The starting design is a 90-residue minibinder that sits against its target, a RAMA domain-containing protein from Planctomycetota, through two helices and a short strand. The complexes I describe are models, and every binding outcome is a prediction drawn from them, never a measurement.

Starting design: SNPENEEAKRVIKEIMKQLNELSKKNPSPIVDYLKKKLRKLKELFDGNDDEVYISDDDDDDDEEYITFRNRMIMIKRIYRQLREIVRRSQ

Target: MTTTDLLKRLEDRPFKPFRLHLSDGSRLDVTNAGMFVVGEDSAVLPSVWATDDEGRRYAKHWRTIALAHVVQFGDIDETVEGKRRKRK

Structure prediction before any mutation:
Amino acid sequence: MTTTDLLKRLEDRPFKPFRLHLSDGSRLDVTNAGMFVVGEDSAVLPSVWATDDEGRRYAKHWRTIALAHVVQFGDIDETVEGKRRKRK
Amino acid sequence: SNPENEEAKRVIKEIMKQLNELSKKNPSPIVDYLKKKLRKLKELFDGNDDEVYISDDDDDDDEEYITFRNRMIMIKRIYRQLREIVRRSQ
Repeated sequence: MTTTDLLKRLEDRPFKPFRLHLSDGSRLDVTNAGMFVVGEDSAVLPSVWATDDEGRRYAKHWRTIALAHVVQFGDIDETVEGKRRKRK
Repeated sequence: SNPENEEAKRVIKEIMKQLNELSKKNPSPIVDYLKKKLRKLKELFDGNDDEVYISDDDDDDDEEYITFRNRMIMIKRIYRQLREIVRRSQ
């Protein structure tokens, strides 16, 4: 998977959240393009969110991932067990 | 007024200068992306330094915001990517 494919997805307007599937079977969701930083070989994104005293969410911890470990990315499947129909 | 913001803006200017020079030598989508990302980050420092707004264009979850520390993490990551691109483009 190449950096170019990620950049094309990040350029979508409006931004559409997407899911990264890693080689170990884990998944990471990119829901905020403003906090996702992509490079040639790696990307960094929030891994842990927290809430401050005013009820606002912020990125508490960040995770760096190697793009070589990203096997695919795609839309977030909003269906509960994959059976949910999107309303047309 | 805020010396941490002024230092961050100085750092951003330096990184942007290097990105512009790199873009002239080796135009690429990743360099263009990093420049756009850094430009958006700079806007957060030009305004109120504790802006509670999500910088994502289509971000409608108004409870998320980019703290000063979050912004610095992204700046540092952008710089590392710039350095890596320069190193590989030799």

From the binder's second helix, Tyr33 and Lys37 hydrogen bond to the backbone of the target loop running from Ala33 to Val38. The third helix lays Asn70, Ile73 and Met74 against target Trp62 and ends with Arg88 paired to target Asp41. On the binder's second strand, Glu64 and Tyr65 meet the target around Arg57, while Ile66 rests on target Met35.

The first trial is Tyr33His+Tyr65Lys+Ile73Leu, which the calculations indicate is neutral toward complex formation. The smaller His33 keeps target Leu7 and Val38 but gives up Leu10 and the hydrogen bond to the Phe36 backbone. Lys65 only grazes target Arg57, while Leu73 still covers target Trp62. The lost contacts seem affordable in this combination, and the starting design remains the current lead.

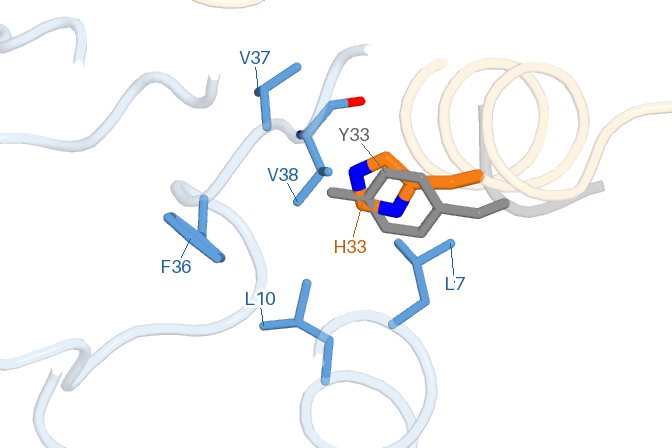
Tyr33His beside target Leu7, Leu10 and Phe36 to Val38, with the old side chain gray, the new one orange and target residues blue. These views use one predicted model apiece and draw its polar contacts as dashes; the text follows the consensus of the predictions, so the two can differ.

Introduced into the current lead, Leu34Glu+Ile54Met+Tyr65Lys produces a large loss in predicted binding. No reliable pose emerges, so there are no new contacts to read. Lys65 was tolerated a moment ago, which points toward the other edits. Binder Leu34 hardly reaches the target, so a charge there may instead disturb the binder's own packing.

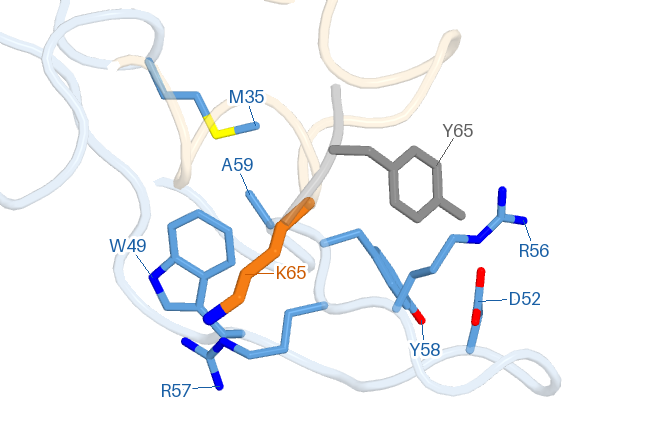
Tyr65Lys, overlaid on the earlier pose, with target Met35, Trp49, Asp52 and Arg56 to Ala59.

If I had to sum up the prediction for Lys37Glu+Asp56Trp+Asp57Glu, it would be much worse. Again the binder finds no convincing placement. Neither loop aspartate had a steady contact, but Lys37 was bonding to the backbone of target Ala33, Gly34 and Phe36. Glutamate cannot donate hydrogen bonds to carbonyl oxygens, which makes it my suspect, though it isn't tested alone.

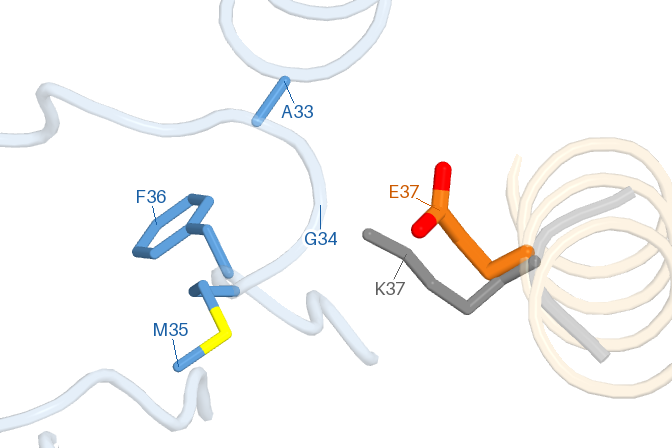
Lys37Glu with target Ala33, Gly34, Met35 and Phe36.

If Lys37Arg+Glu63Asp+Gln81Val is introduced, binding is expected to weaken. Arg37 still bonds to target Gly34 and Phe36 but misses Ala33, and Asp63 lacks the former backbone bond to target Arg57. Val81 leans on target Val37 and cannot make glutamine's hydrogen bond to target Ser42. The pose shifts, and any of these losses could contribute.

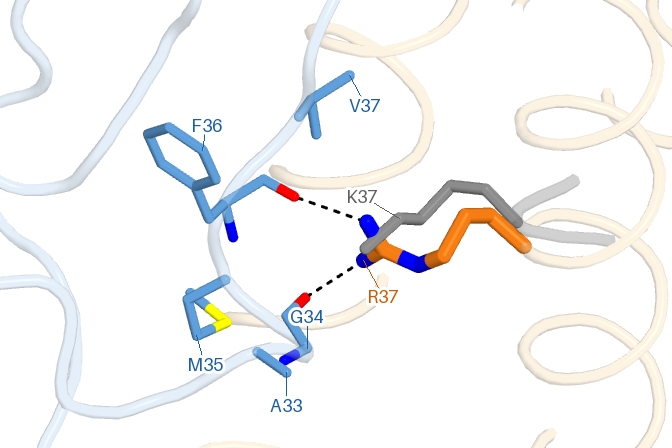
Lys37Arg with the target loop from Ala33 to Val37.

My read on the model of Asp58Glu+Glu63Phe+Tyr65Phe is probably no real difference in affinity. Glu58 and Phe63 make no steady contact. Phe65 leaves target Asp52 and settles against Met35, Trp49 and Arg57, while binder Glu64 loses its hydrogen bond and salt bridge. New hydrophobic packing may be offsetting the polar losses.

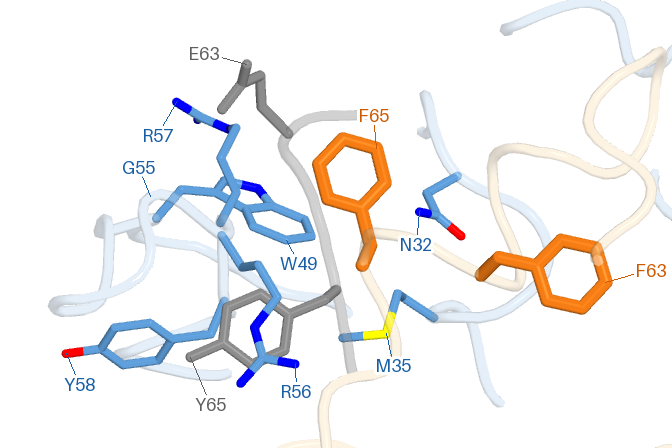
Tyr65Phe and Glu63Phe near target Asn32, Met35, Trp49 and Gly55 to Tyr58.

In the presence of Asp58Asn, modelled binding appears unaffected. Neither side chain holds on to the target, so removing this loop charge has little to act on. Binder Tyr65 also lets go of target Asp52, suggesting that this contact is dispensable.

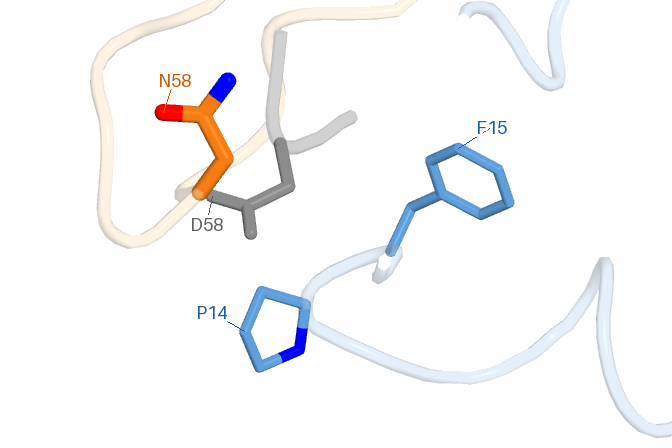
Asp58Asn with target Pro14 and Phe15.

The calculations indicate that Asp56Ala+Glu63Gly+Glu64Asp favors complex formation. Ala56 packs against target Asn32, where the aspartate had no steady partner, and binder Ile54 gains a backbone hydrogen bond to the same residue. The shorter Asp64 keeps its links to target Asn32, Trp49 and Arg57 and adds Met35. A less acidic, more flexible loop may settle closer, although I can't divide the credit. All three edits are carried forward as the current lead.

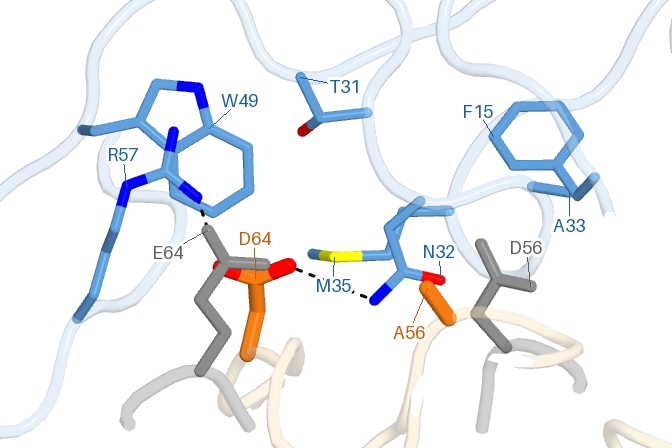
Glu64Asp and Asp56Ala among target Phe15, Asn32, Met35, Trp49 and Arg57.

Adding Asp64Tyr+Tyr65Asp to the current lead brings a large predicted loss of binding. Tyr64 touches target Asn32 and Trp49, but the hydrogen bond and the salt bridge to target Arg57 are gone. Asp65 finds no steady partner where tyrosine lay against target Arg56, and the pose moves. Acid and ring apparently cannot trade places on this strand.

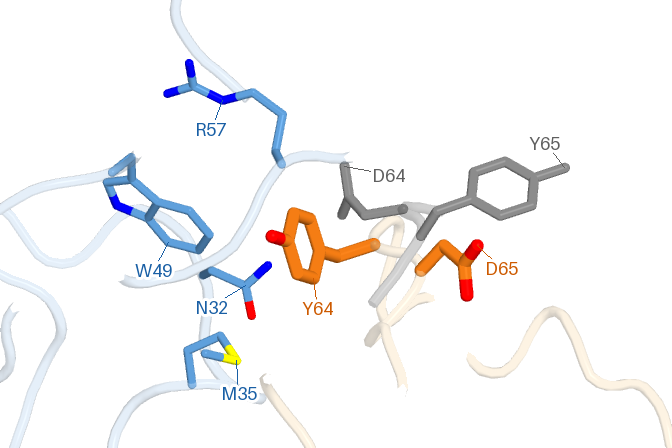
Asp64Tyr and Tyr65Asp, with the old binder overlaid on the new pose, near target Asn32, Met35, Trp49 and Arg57.

In a word, the prediction for Leu34Ile is worse. Both side chains only brush target Val38, and the noted loss lies elsewhere, in the backbone bond from binder Tyr65 to target Arg57. The contacts don't really explain this one. A beta-branched residue may simply sit less comfortably in the helix.

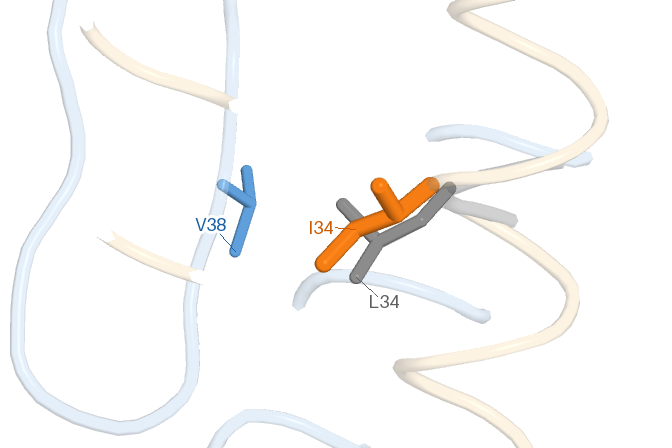
Leu34Ile next to target Val38.

If Lys37Trp goes into the binder, binding is predicted to weaken sharply. The indole packs against target Gly34 and Val37 and keeps a bond to the Phe36 backbone, but the bond to Ala33 disappears. Binder Met74 and Ile85 also lose contact with target Val37 and Glu40, respectively. I infer that this site suits lysine's slender reach and charged tip more than added bulk.

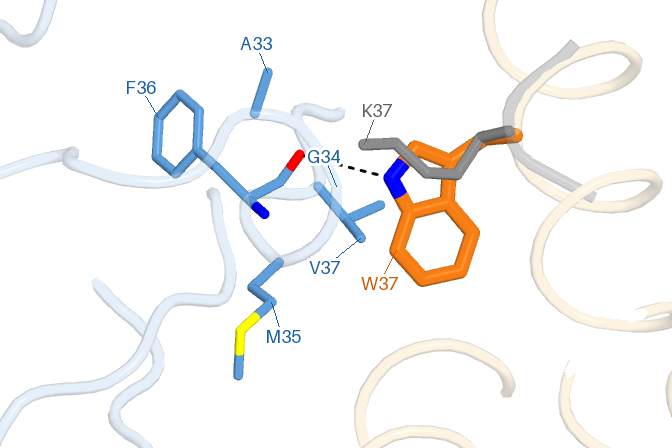
Lys37Trp against target Ala33 to Val37.

Here's my read on Asp62Glu+Arg88Lys: probably a gain in predicted affinity. Lys88 makes the same salt bridges to target Glu40 and Asp41 that arginine did, while Glu62 drops the aspartate's bridge to target Arg85. Binder Ala56 now reaches target Phe15, which might help, but the contacts offer no clear explanation. Both edits join the current lead.

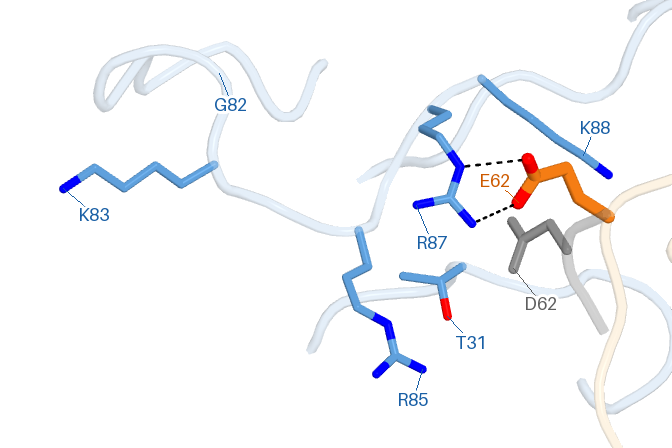
Asp62Glu near target Thr31, Lys83, Arg85 and Arg87.

With Tyr65Gln+Met74Tyr present, computed binding appears greatly diminished. The model gives no trustworthy pose. Met74 had fitted among target Met35, Val37 and Trp62, a hydrophobic patch where a rigid ring with a hydroxyl may not fit. Losing the Tyr65 packing on target Arg56 could also contribute.

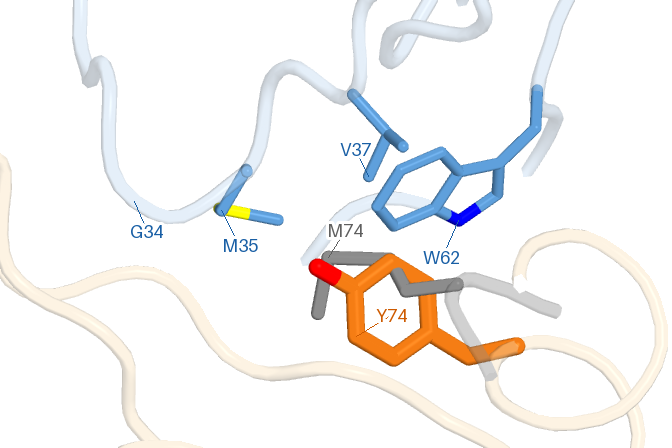
Met74Tyr, overlaid on the earlier pose, with target Gly34, Met35, Val37 and Trp62.

For Tyr65Phe alone, the calculations indicate that complex formation is disfavored. Phe65 keeps target Arg56 and even adds Tyr58 and a backbone bond to Arg57. However, binder Ile54 loses its bond to target Asn32, and Ala56 leaves target Phe15. Since Phe65 was tolerated in an earlier combination, the cost may lie in loosening these newer contacts.

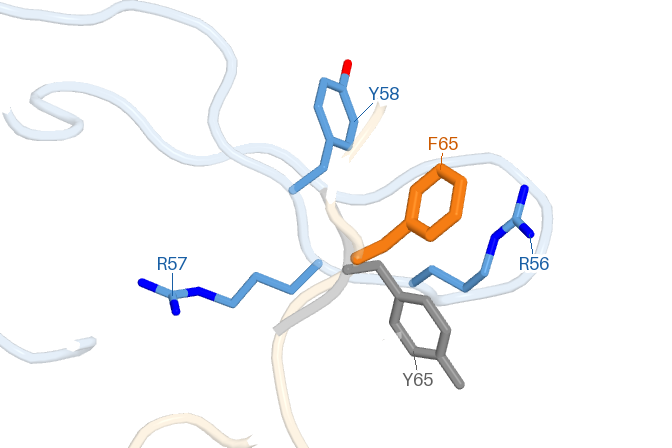
Tyr65Phe with target Arg56, Arg57 and Tyr58.

Introduced into the current lead, Ile54Leu produces no net change in predicted binding. Leucine reproduces the backbone bond to target Asn32 and the packing against Gly34 and Met35. An aliphatic side chain of the same size seems to serve equally well, and Ile54 stays.

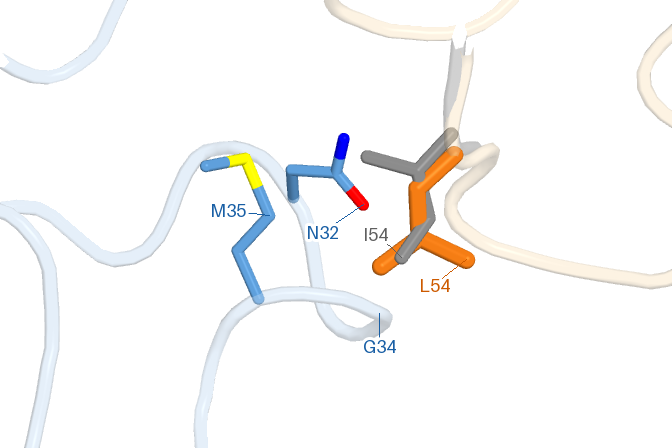
Ile54Leu with target Asn32, Gly34 and Met35.

Summed up briefly, Lys37Tyr+Tyr65Asp+Met74Ala is predicted to be far worse. No dependable complex forms in the model. The edits remove the lysine that bonds to the target backbone, the ring against target Arg56 and most of the side chain covering target Met35, Val37 and Trp62. With so much altered, I can't single out a cause.

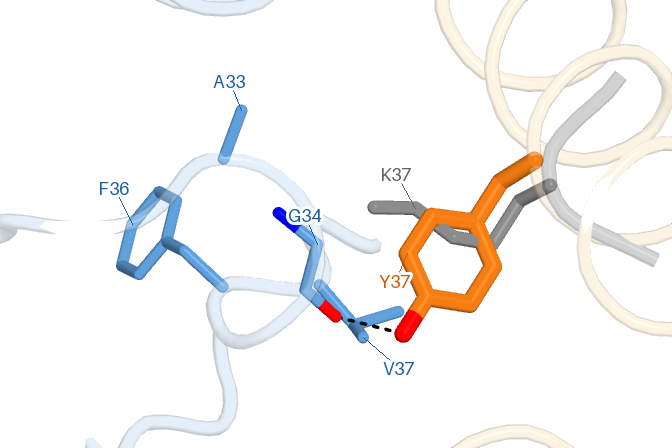
Lys37Tyr with target Ala33, Gly34, Phe36 and Val37.

If Ile54Val+Asp57Ala+Ile66Val is introduced, binding is expected to fall steeply. Both isoleucines had packed against target Met35. In the shifted pose, Val54 and Ala57 have no steady contact, and Val66 only skims target Arg56. Each valine is just a carbon shorter, but together they may leave the Met35 surface underfilled.

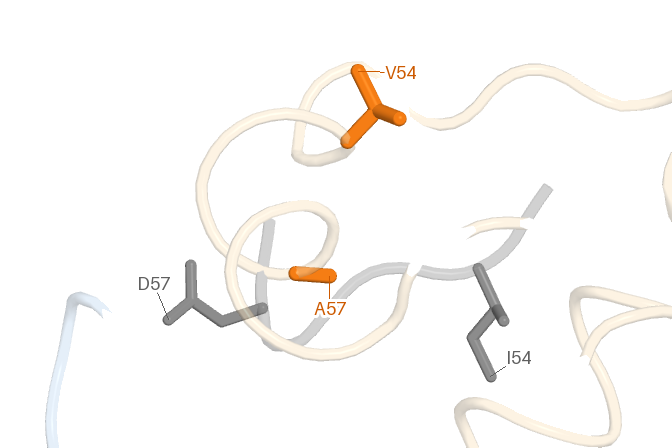
Ile54Val and Asp57Ala, with the old binder overlaid on the new pose and no target residue close enough to draw.

My reading of Leu34Phe+Ile66Tyr is a probable large drop in modelled affinity. Phe34 makes fuller contact with target Val38, but Tyr66 abandons target Met35 and Trp62 and scarcely reaches Gly34. The binder shifts, and its Ile54 loses the bond to target Asn32. One or both rings are likely too bulky for this arrangement.

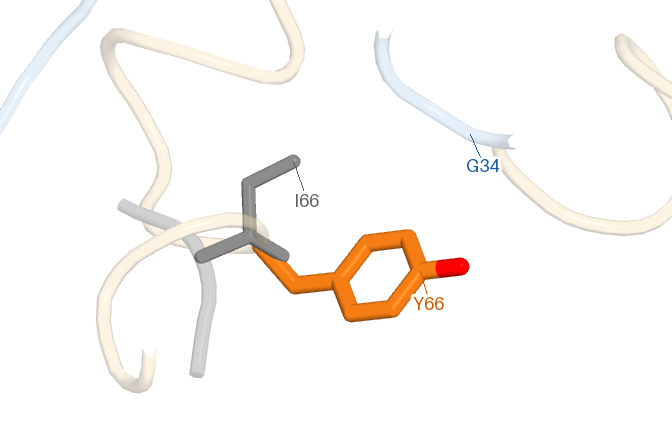
Ile66Tyr, with the old binder overlaid on the new pose, near target Gly34.

In the presence of Asn70Asp, predicted binding appears enhanced. Asparagine only packed against target Trp62 in the current lead, whereas aspartate keeps that packing and adds a hydrogen bond. A carboxylate is a good acceptor for the indole NH, which plausibly explains the gain from so small a change in shape. The edit is carried forward.

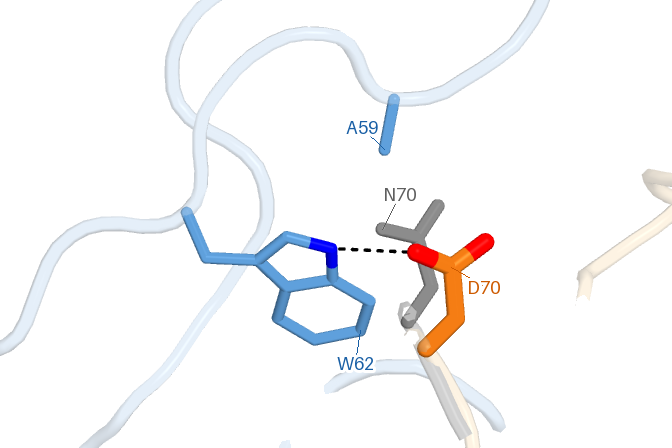
Asn70Asp with target Ala59 and Trp62.

The calculations indicate that Tyr33His+Tyr65Lys is neutral toward complex formation. His33 again gives up target Leu10 and the Phe36 backbone bond. Lys65 now forms a salt bridge with target Asp52, bonds to the Arg57 backbone and packs against Tyr58. These gains and losses may cancel, and the current lead is unchanged.

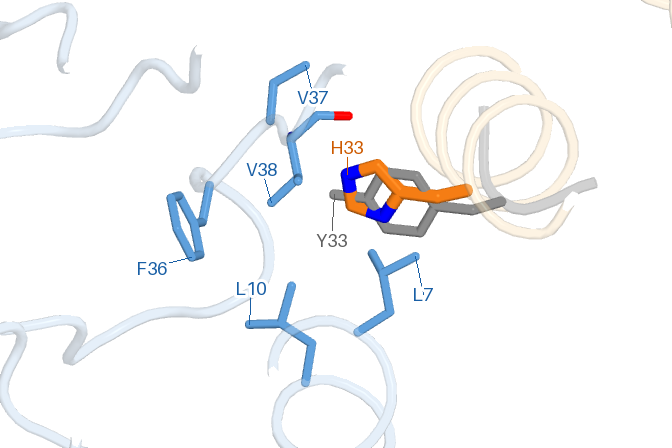
Tyr33His with target Leu7, Leu10 and Phe36 to Val38.

The best design overall therefore carries Asp56Ala+Asp62Glu+Glu63Gly+Glu64Asp+Asn70Asp+Arg88Lys. It is predicted to bind far better than the start, with a confidently modelled interface.

Final design: SNPENEEAKRVIKEIMKQLNELSKKNPSPIVDYLKKKLRKLKELFDGNDDEVYISADDDDDEGDYITFRDRMIMIKRIYRQLREIVRKSQ

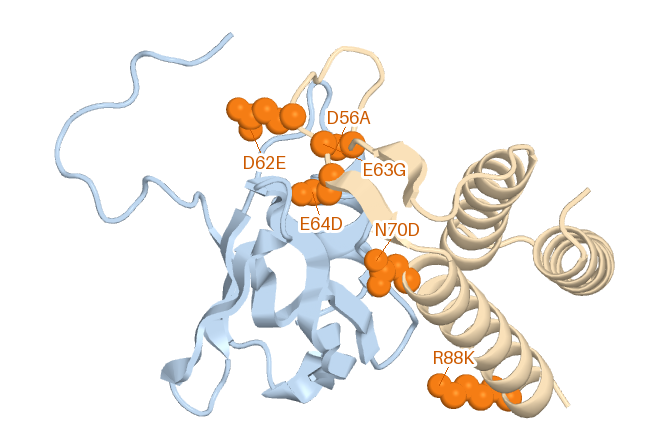
The whole final complex, with the target pale blue, the binder pale orange and side chains that differ from the start shown as orange spheres.

The predictions favor a binder that covers target Met35, Val37 and Trp62 with medium-sized hydrophobic side chains: isoleucine at 66, methionine at 74, and isoleucine or leucine at 73 and nearby 54. Around that patch they favor well-placed polar groups. Lys37 bonds to the target loop's backbone, Asp64 joins target Asn32 and Arg57, and Asp70 hydrogen bonds to target Trp62, the only gain traced to a single edit. Gln81 meets target Ser42, and a basic residue at 88 faces target Glu40 and Asp41. Small residues at binder positions 56 and 63 accompany a closer fit to target Asn32. Tyrosines serve at 33 and 65, though histidine and lysine, respectively, are tolerated together.

The predictions argue against replacing the binder's Lys37 or Leu34, shrinking or enlarging its residues over target Met35, and putting aspartate at its position 65. Most of those warnings come from combined edits, so they are less certain than the single-edit cases against Lys37Trp, Leu34Ile and Tyr65Phe.